The target is an HTH marR-type domain-containing protein from Actinomycetes.

Target sequence: MARAKKQDAAPADDSLWLSATEKEAWTGLVSLILLMPGRLEAPLRKVDLTLFEYLTLSHISEAEGRQLRMSELAYLTNGSLSRLSNVVKRFEQRDWVVRFPDPTDGRYTIAALTDVGYRLVVDAAPIHVQAVRDFVLDPLSATDQQALARIAAKLKIRPSDLT

Starting minibinder sequence: SQEEENLRIYIPLVGIFLQLVAQAEQAEARLRAAGDDAFGQEISEVVDELFDAQAYFSADYGDLKLRANLIRVLKKLAKLIKKSQ

All structures and effects on binding here are computed rather than measured, with each outcome reflecting how a structure prediction model judges the interface.

The first variant, p.Tyr10Ile, gives a large predicted loss against the starting design. Tyr10, in the binder's first helix, hydrogen bonds to the backbone of target Leu34. Isoleucine has neither the hydroxyl nor the reach for that bond, which plausibly explains why the binder can no longer be placed with confidence.

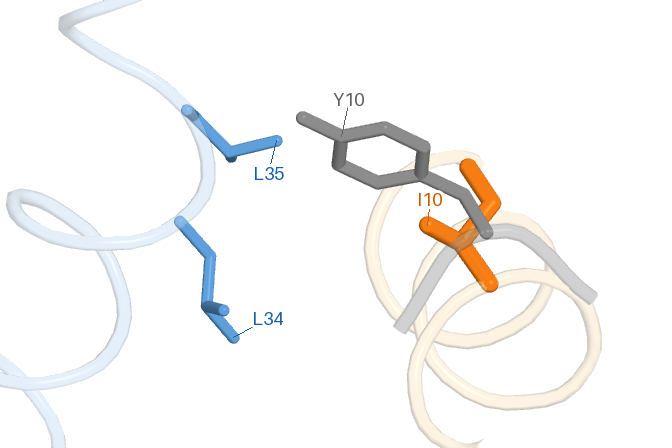
p.Tyr10Ile is laid onto the earlier pose beside target Leu34 and Leu35, with the old side chain gray, the new one orange and target residues blue. Throughout, dashed lines are the polar contacts of just the one model drawn; the text goes by what most predictions agree on, which may be fewer bonds.

Also made from the start, p.Ile11Met + p.Phe51Tyr + p.Ala59Glu is strongly disfavored. Originally, Ile11 in helix 1 rests against target Leu34, while in helix 2 Phe51 meets target Arg83 and Ala59 fits against target Glu41 and Ala42. The variant has no reliable binding mode. A glutamate could crowd and repel Glu41, but its effect cannot be separated from the other mutations.

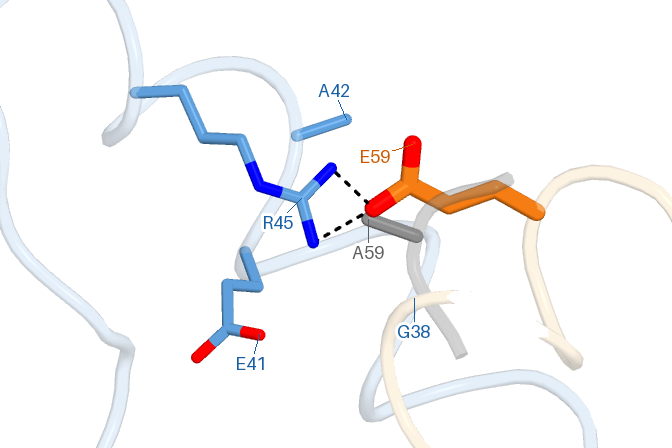
p.Ala59Glu is shown with target Gly38, Glu41, Ala42 and Arg45.

With p.Val14Gln + p.Tyr56Gln, the calculation returns a large loss. Val14 in helix 1 had a nonpolar contact with target Leu34, and Tyr56 in helix 2 both lay against target Arg45 and hydrogen bonded to it. Flexible, polar glutamines may replace those surfaces poorly, though the complex is too uncertain to show what they do.

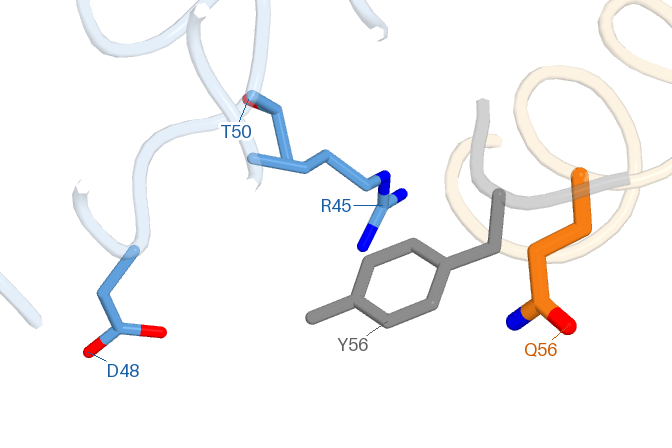
p.Tyr56Gln appears beside target Arg45, Asp48 and Thr50.

The single mutation p.Val14Ile is disfavored. Isoleucine keeps the contact with target Leu34, but a hydrogen bond between binder Ser44 and target Asn86 disappears elsewhere. The extra carbon may shift how the binder sits, a reason to inspect the whole interface after even a conservative change.

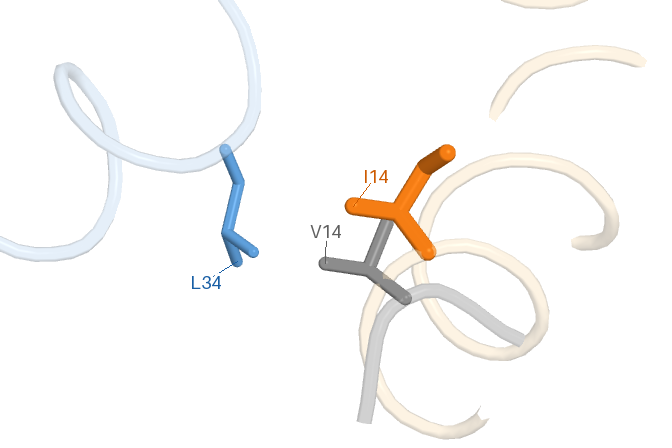
p.Val14Ile is drawn with target Leu34.

A large predicted loss follows p.Glu28Thr + p.Arg32Thr + p.Tyr56Asp. In helix 1, Glu28 had hydrogen bonded to target Ser82, which Arg32 only grazed. No dependable placement remains. Threonine may be too short to reach Ser82, while aspartate at 56 removes the ring that lay against target Arg45, so either end of the interface could be responsible.

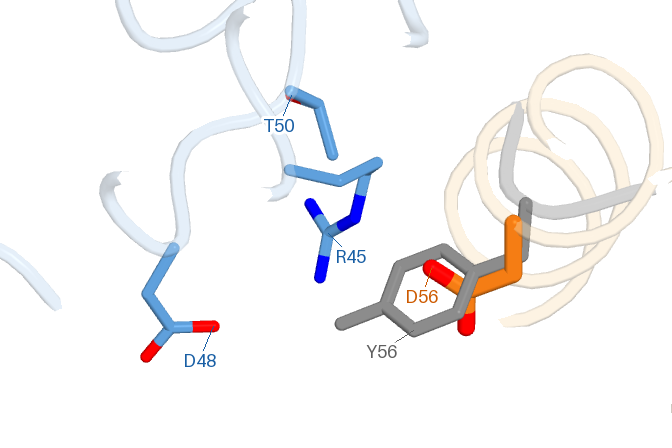
p.Tyr56Asp is overlaid on the earlier pose near target Arg45, Asp48 and Thr50.

For p.Phe51Asp + p.Ser58Asn + p.Tyr61Trp, the predicted loss is again large. Phe51 had covered target Arg83, Ser58 in helix 2 had lightly touched target Pro37, Gly38 and Glu41, and loop residue Tyr61 had no consistent partner. Aspartate could in principle pair with Arg83, but this combination yields no credible complex in which to look for such a pair.

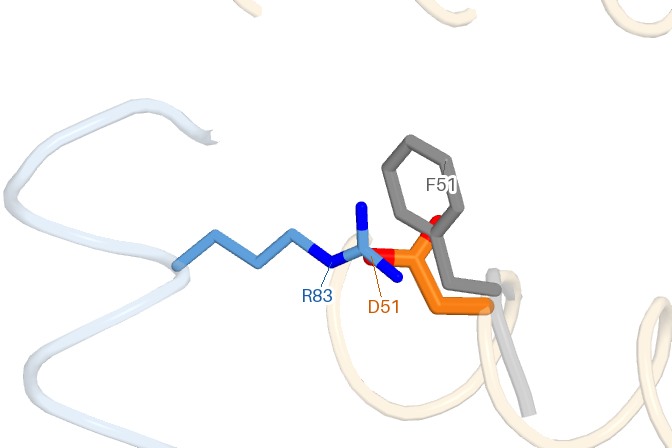
p.Phe51Asp is superimposed on the earlier pose with target Arg83.

On its own, p.Tyr61Met is heavily disfavored. The model loses confidence in the binder's placement, although Tyr61 had no lasting contact with the target. The contacts do not explain this result; one possibility is that the ring supports the binder's own loop.

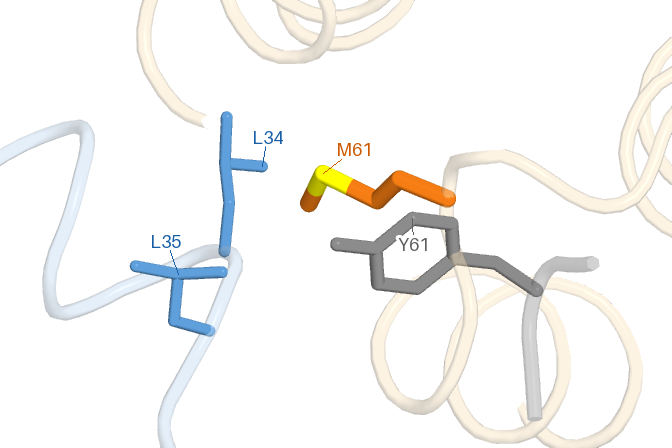
p.Tyr61Met is shown with target Leu34 and Leu35.

The pair p.Ser58Tyr + p.Ala59His brings a large predicted loss, leaving the start as the best design so far. These small binder residues face the target helix that carries Pro37, Gly38, Glu41 and Ala42. Two rings may not fit in that space, although the uncertain model cannot confirm a clash.

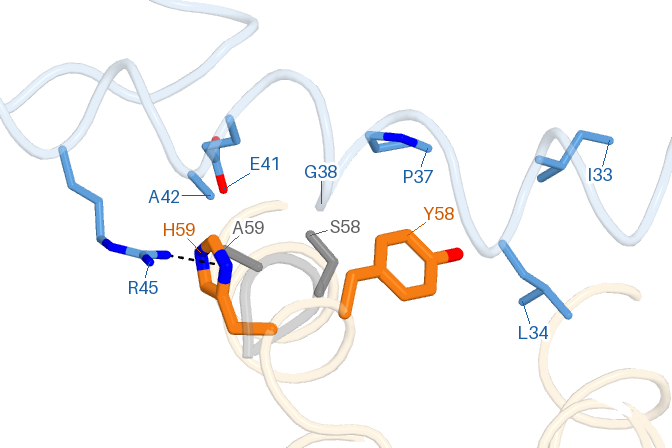
p.Ser58Tyr + p.Ala59His is pictured with target residues including Pro37, Gly38, Glu41 and Ala42.

Next, p.Phe17His + p.Phe51Tyr produces a predicted gain and becomes the best design so far. Tyr51 lies against target Arg83 just as phenylalanine did, and position 17 in helix 1 has no persistent target contact before or after. Both mutations add polarity while keeping a ring, but no new interaction accounts for the gain, and neither can be credited alone.

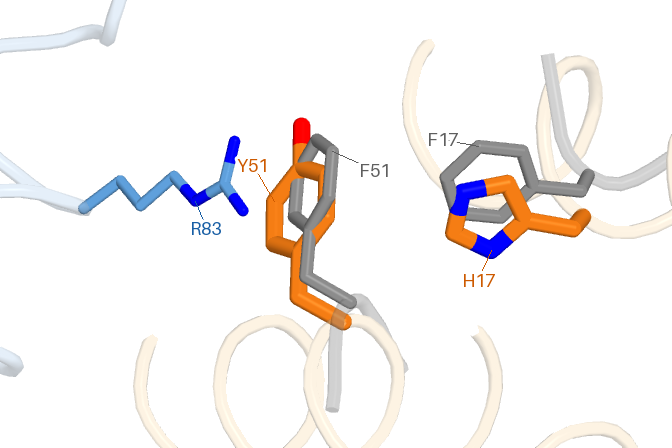
p.Phe17His + p.Phe51Tyr is shown with target Arg83.

On that background, p.Arg32Gln + p.Tyr51Phe is strongly disfavored. Arg32 had only brushed target Ser82, and Tyr51 had rested on target Arg83; now the binder has no trustworthy placement. Since phenylalanine made the same Arg83 contact in the starting design, the contacts offer little explanation for so large a drop.

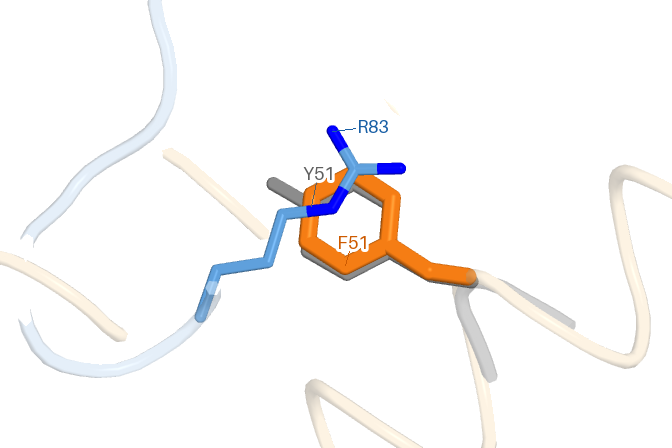
p.Tyr51Phe is drawn beside target Arg83.

Introducing p.Ala24Gly is favored by the calculation, and it is carried forward with His17 and Tyr51. Neither residue at this helix 1 position engages the target consistently. Glycine usually costs helix stability, so the result is unexpected. A small adjustment within the binder is conceivable, but the contacts do not supply a cause.

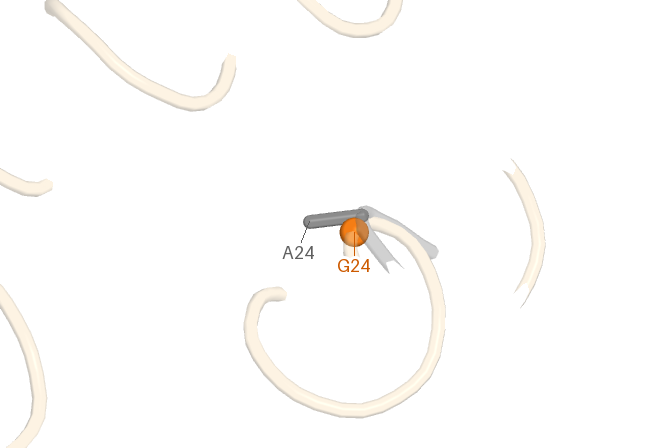
p.Ala24Gly is shown with no target residue close enough to draw.

The variant p.Ile11Val + p.Tyr51Gln leaves the prediction essentially unchanged and is not kept. Valine still reaches target Leu34, glutamine still lies along target Arg83, and binder Tyr61 picks up a contact with target Leu35. This suggests that position 51 can do without a ring here, though the added contact could be masking a cost.

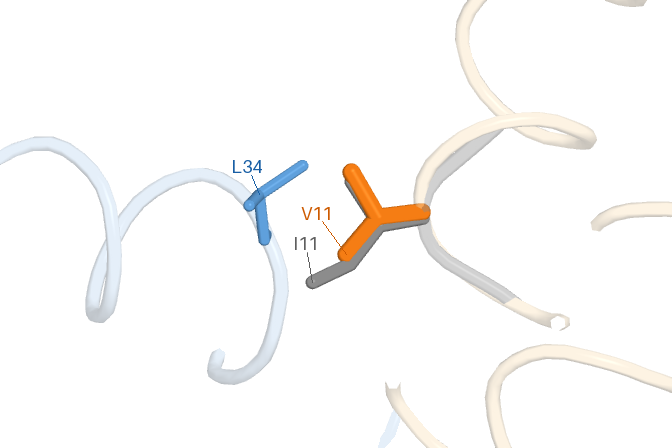
p.Ile11Val appears next to target Leu34.

Combining p.Leu7Phe + p.Ala55Lys + p.Tyr56Leu leads to a large predicted loss. In the best design so far, Leu7 in helix 1 skims target Leu35, Ala55 in helix 2 nestles against target Glu41 and Thr50, and Tyr56 leans on target Arg45 and Thr50. The variant cannot be docked convincingly. Lysine may be too long for alanine's niche despite the nearby glutamate, and losing the tyrosine ring could also contribute.

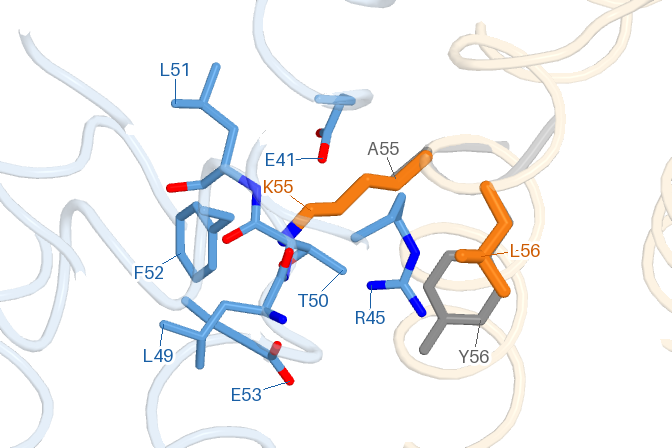
p.Ala55Lys + p.Tyr56Leu is laid onto the earlier pose among target residues including Glu41, Arg45, Thr50 and Glu53.

With p.Pro12Glu + p.Val14Asn + p.Tyr51Phe comes a predicted gain, and all three join the best design so far. Position 12 has no regular target contact either way, Asn14 touches target Leu34 more lightly than valine did, and Phe51 retains the contact with target Arg83. Proline interrupts a helix's backbone hydrogen bonding, so replacing it may steady helix 1, but no variant isolates that effect. The same p.Tyr51Phe was part of an earlier large loss, which shows the risk of judging one mutation from a combination.

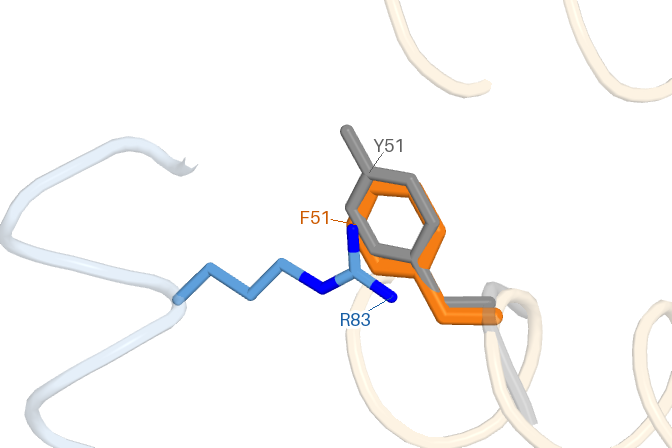
p.Tyr51Phe is pictured with target Arg83.

Built on this design, p.Ser44Leu + p.Ala59Leu is sharply disfavored. Ser44 in helix 2 had hydrogen bonded to target Asn86, with both backbone and side-chain bonding involved, and Ala59 had sat against target Glu41 and Ala42. The new arrangement is unresolved. Leucine removes a hydroxyl at one site and adds bulk at the other, and either could be costly.

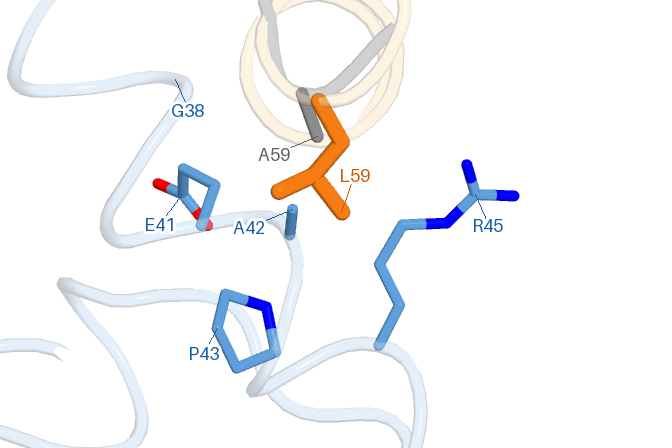
p.Ala59Leu is overlaid on the earlier pose with target Gly38, Glu41, Ala42, Pro43 and Arg45.

The helix 2 variant p.Asp48Gly + p.Asp52Gln + p.Tyr56Gly registers a large predicted loss. Both binder aspartates had formed salt bridges with target Arg90. Gln52 now hydrogen bonds to Arg90 and to target Glu53, whose negative charge had been close to that of Asp52, but the salt bridges are gone. Gly48 and Gly56 keep only glancing contact with target Asn86 and Arg45, respectively. Elsewhere, binder Glu25 gains a hydrogen bond to target Ser80, while binder Gln41 loses its bond to Asn86. The new bonds apparently cannot repay the lost charge pairing and packing, and two glycines may also loosen the helix.

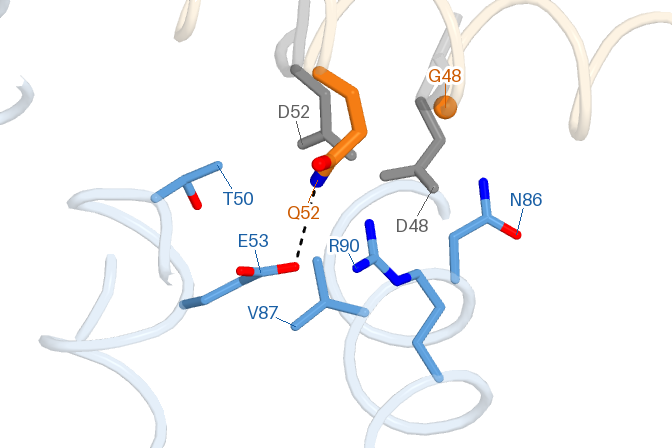
p.Asp48Gly + p.Asp52Gln is shown with target Thr50, Glu53, Asn86, Val87 and Arg90.

The best design overall carries p.Pro12Glu + p.Val14Asn + p.Phe17His + p.Ala24Gly, with position 51 back at phenylalanine. It shows a large predicted gain over the start, and its interface is modelled with confidence.

Final sequence: SQEEENLRIYIELNGIHLQLVAQGEQAEARLRAAGDDAFGQEISEVVDELFDAQAYFSADYGDLKLRANLIRVLKKLAKLIKKSQ

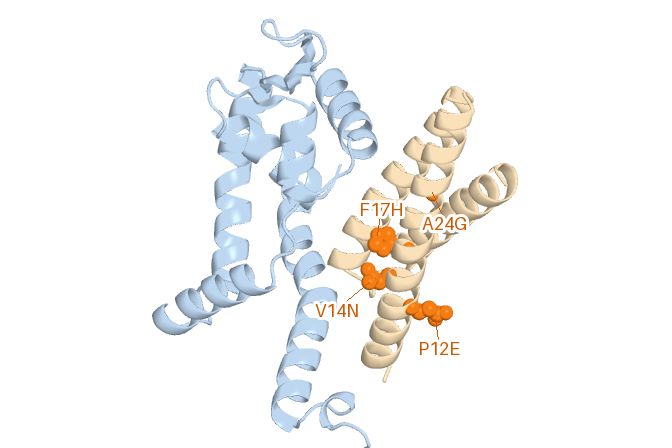
The whole final complex shows the target in pale blue, the binder in pale orange and the side chains that differ from the start as orange spheres.

For this target, the predictions favor a binder that keeps Tyr10 for bonding to the backbone of target Leu34, with a branched nonpolar residue at 11 against the same leucine. The favored designs also keep a polar network: binder Glu28 to target Ser82, binder Gln41 and Ser44 to target Asn86, and acidic residues at binder positions 48 and 52 facing target Arg90. Position 51 suits a side chain that can lie along target Arg83, as phenylalanine, tyrosine and glutamine all do. Further along helix 2, the preferred pattern is Tyr56 against target Arg45 and Thr50, with small alanines at 55 and 59 beside target Glu41. Most of these preferences are inferred from combined mutations.

The calculations argue against isoleucine at 10 or 14 and methionine at 61, and against combinations that enlarge positions 55, 58 or 59, replace Tyr56 or remove the acidic pair. Three of the four retained mutations make no sustained target contact and the fourth makes only a light one, so the predictions favor preserving the main contacts while adjusting helix 1 around them.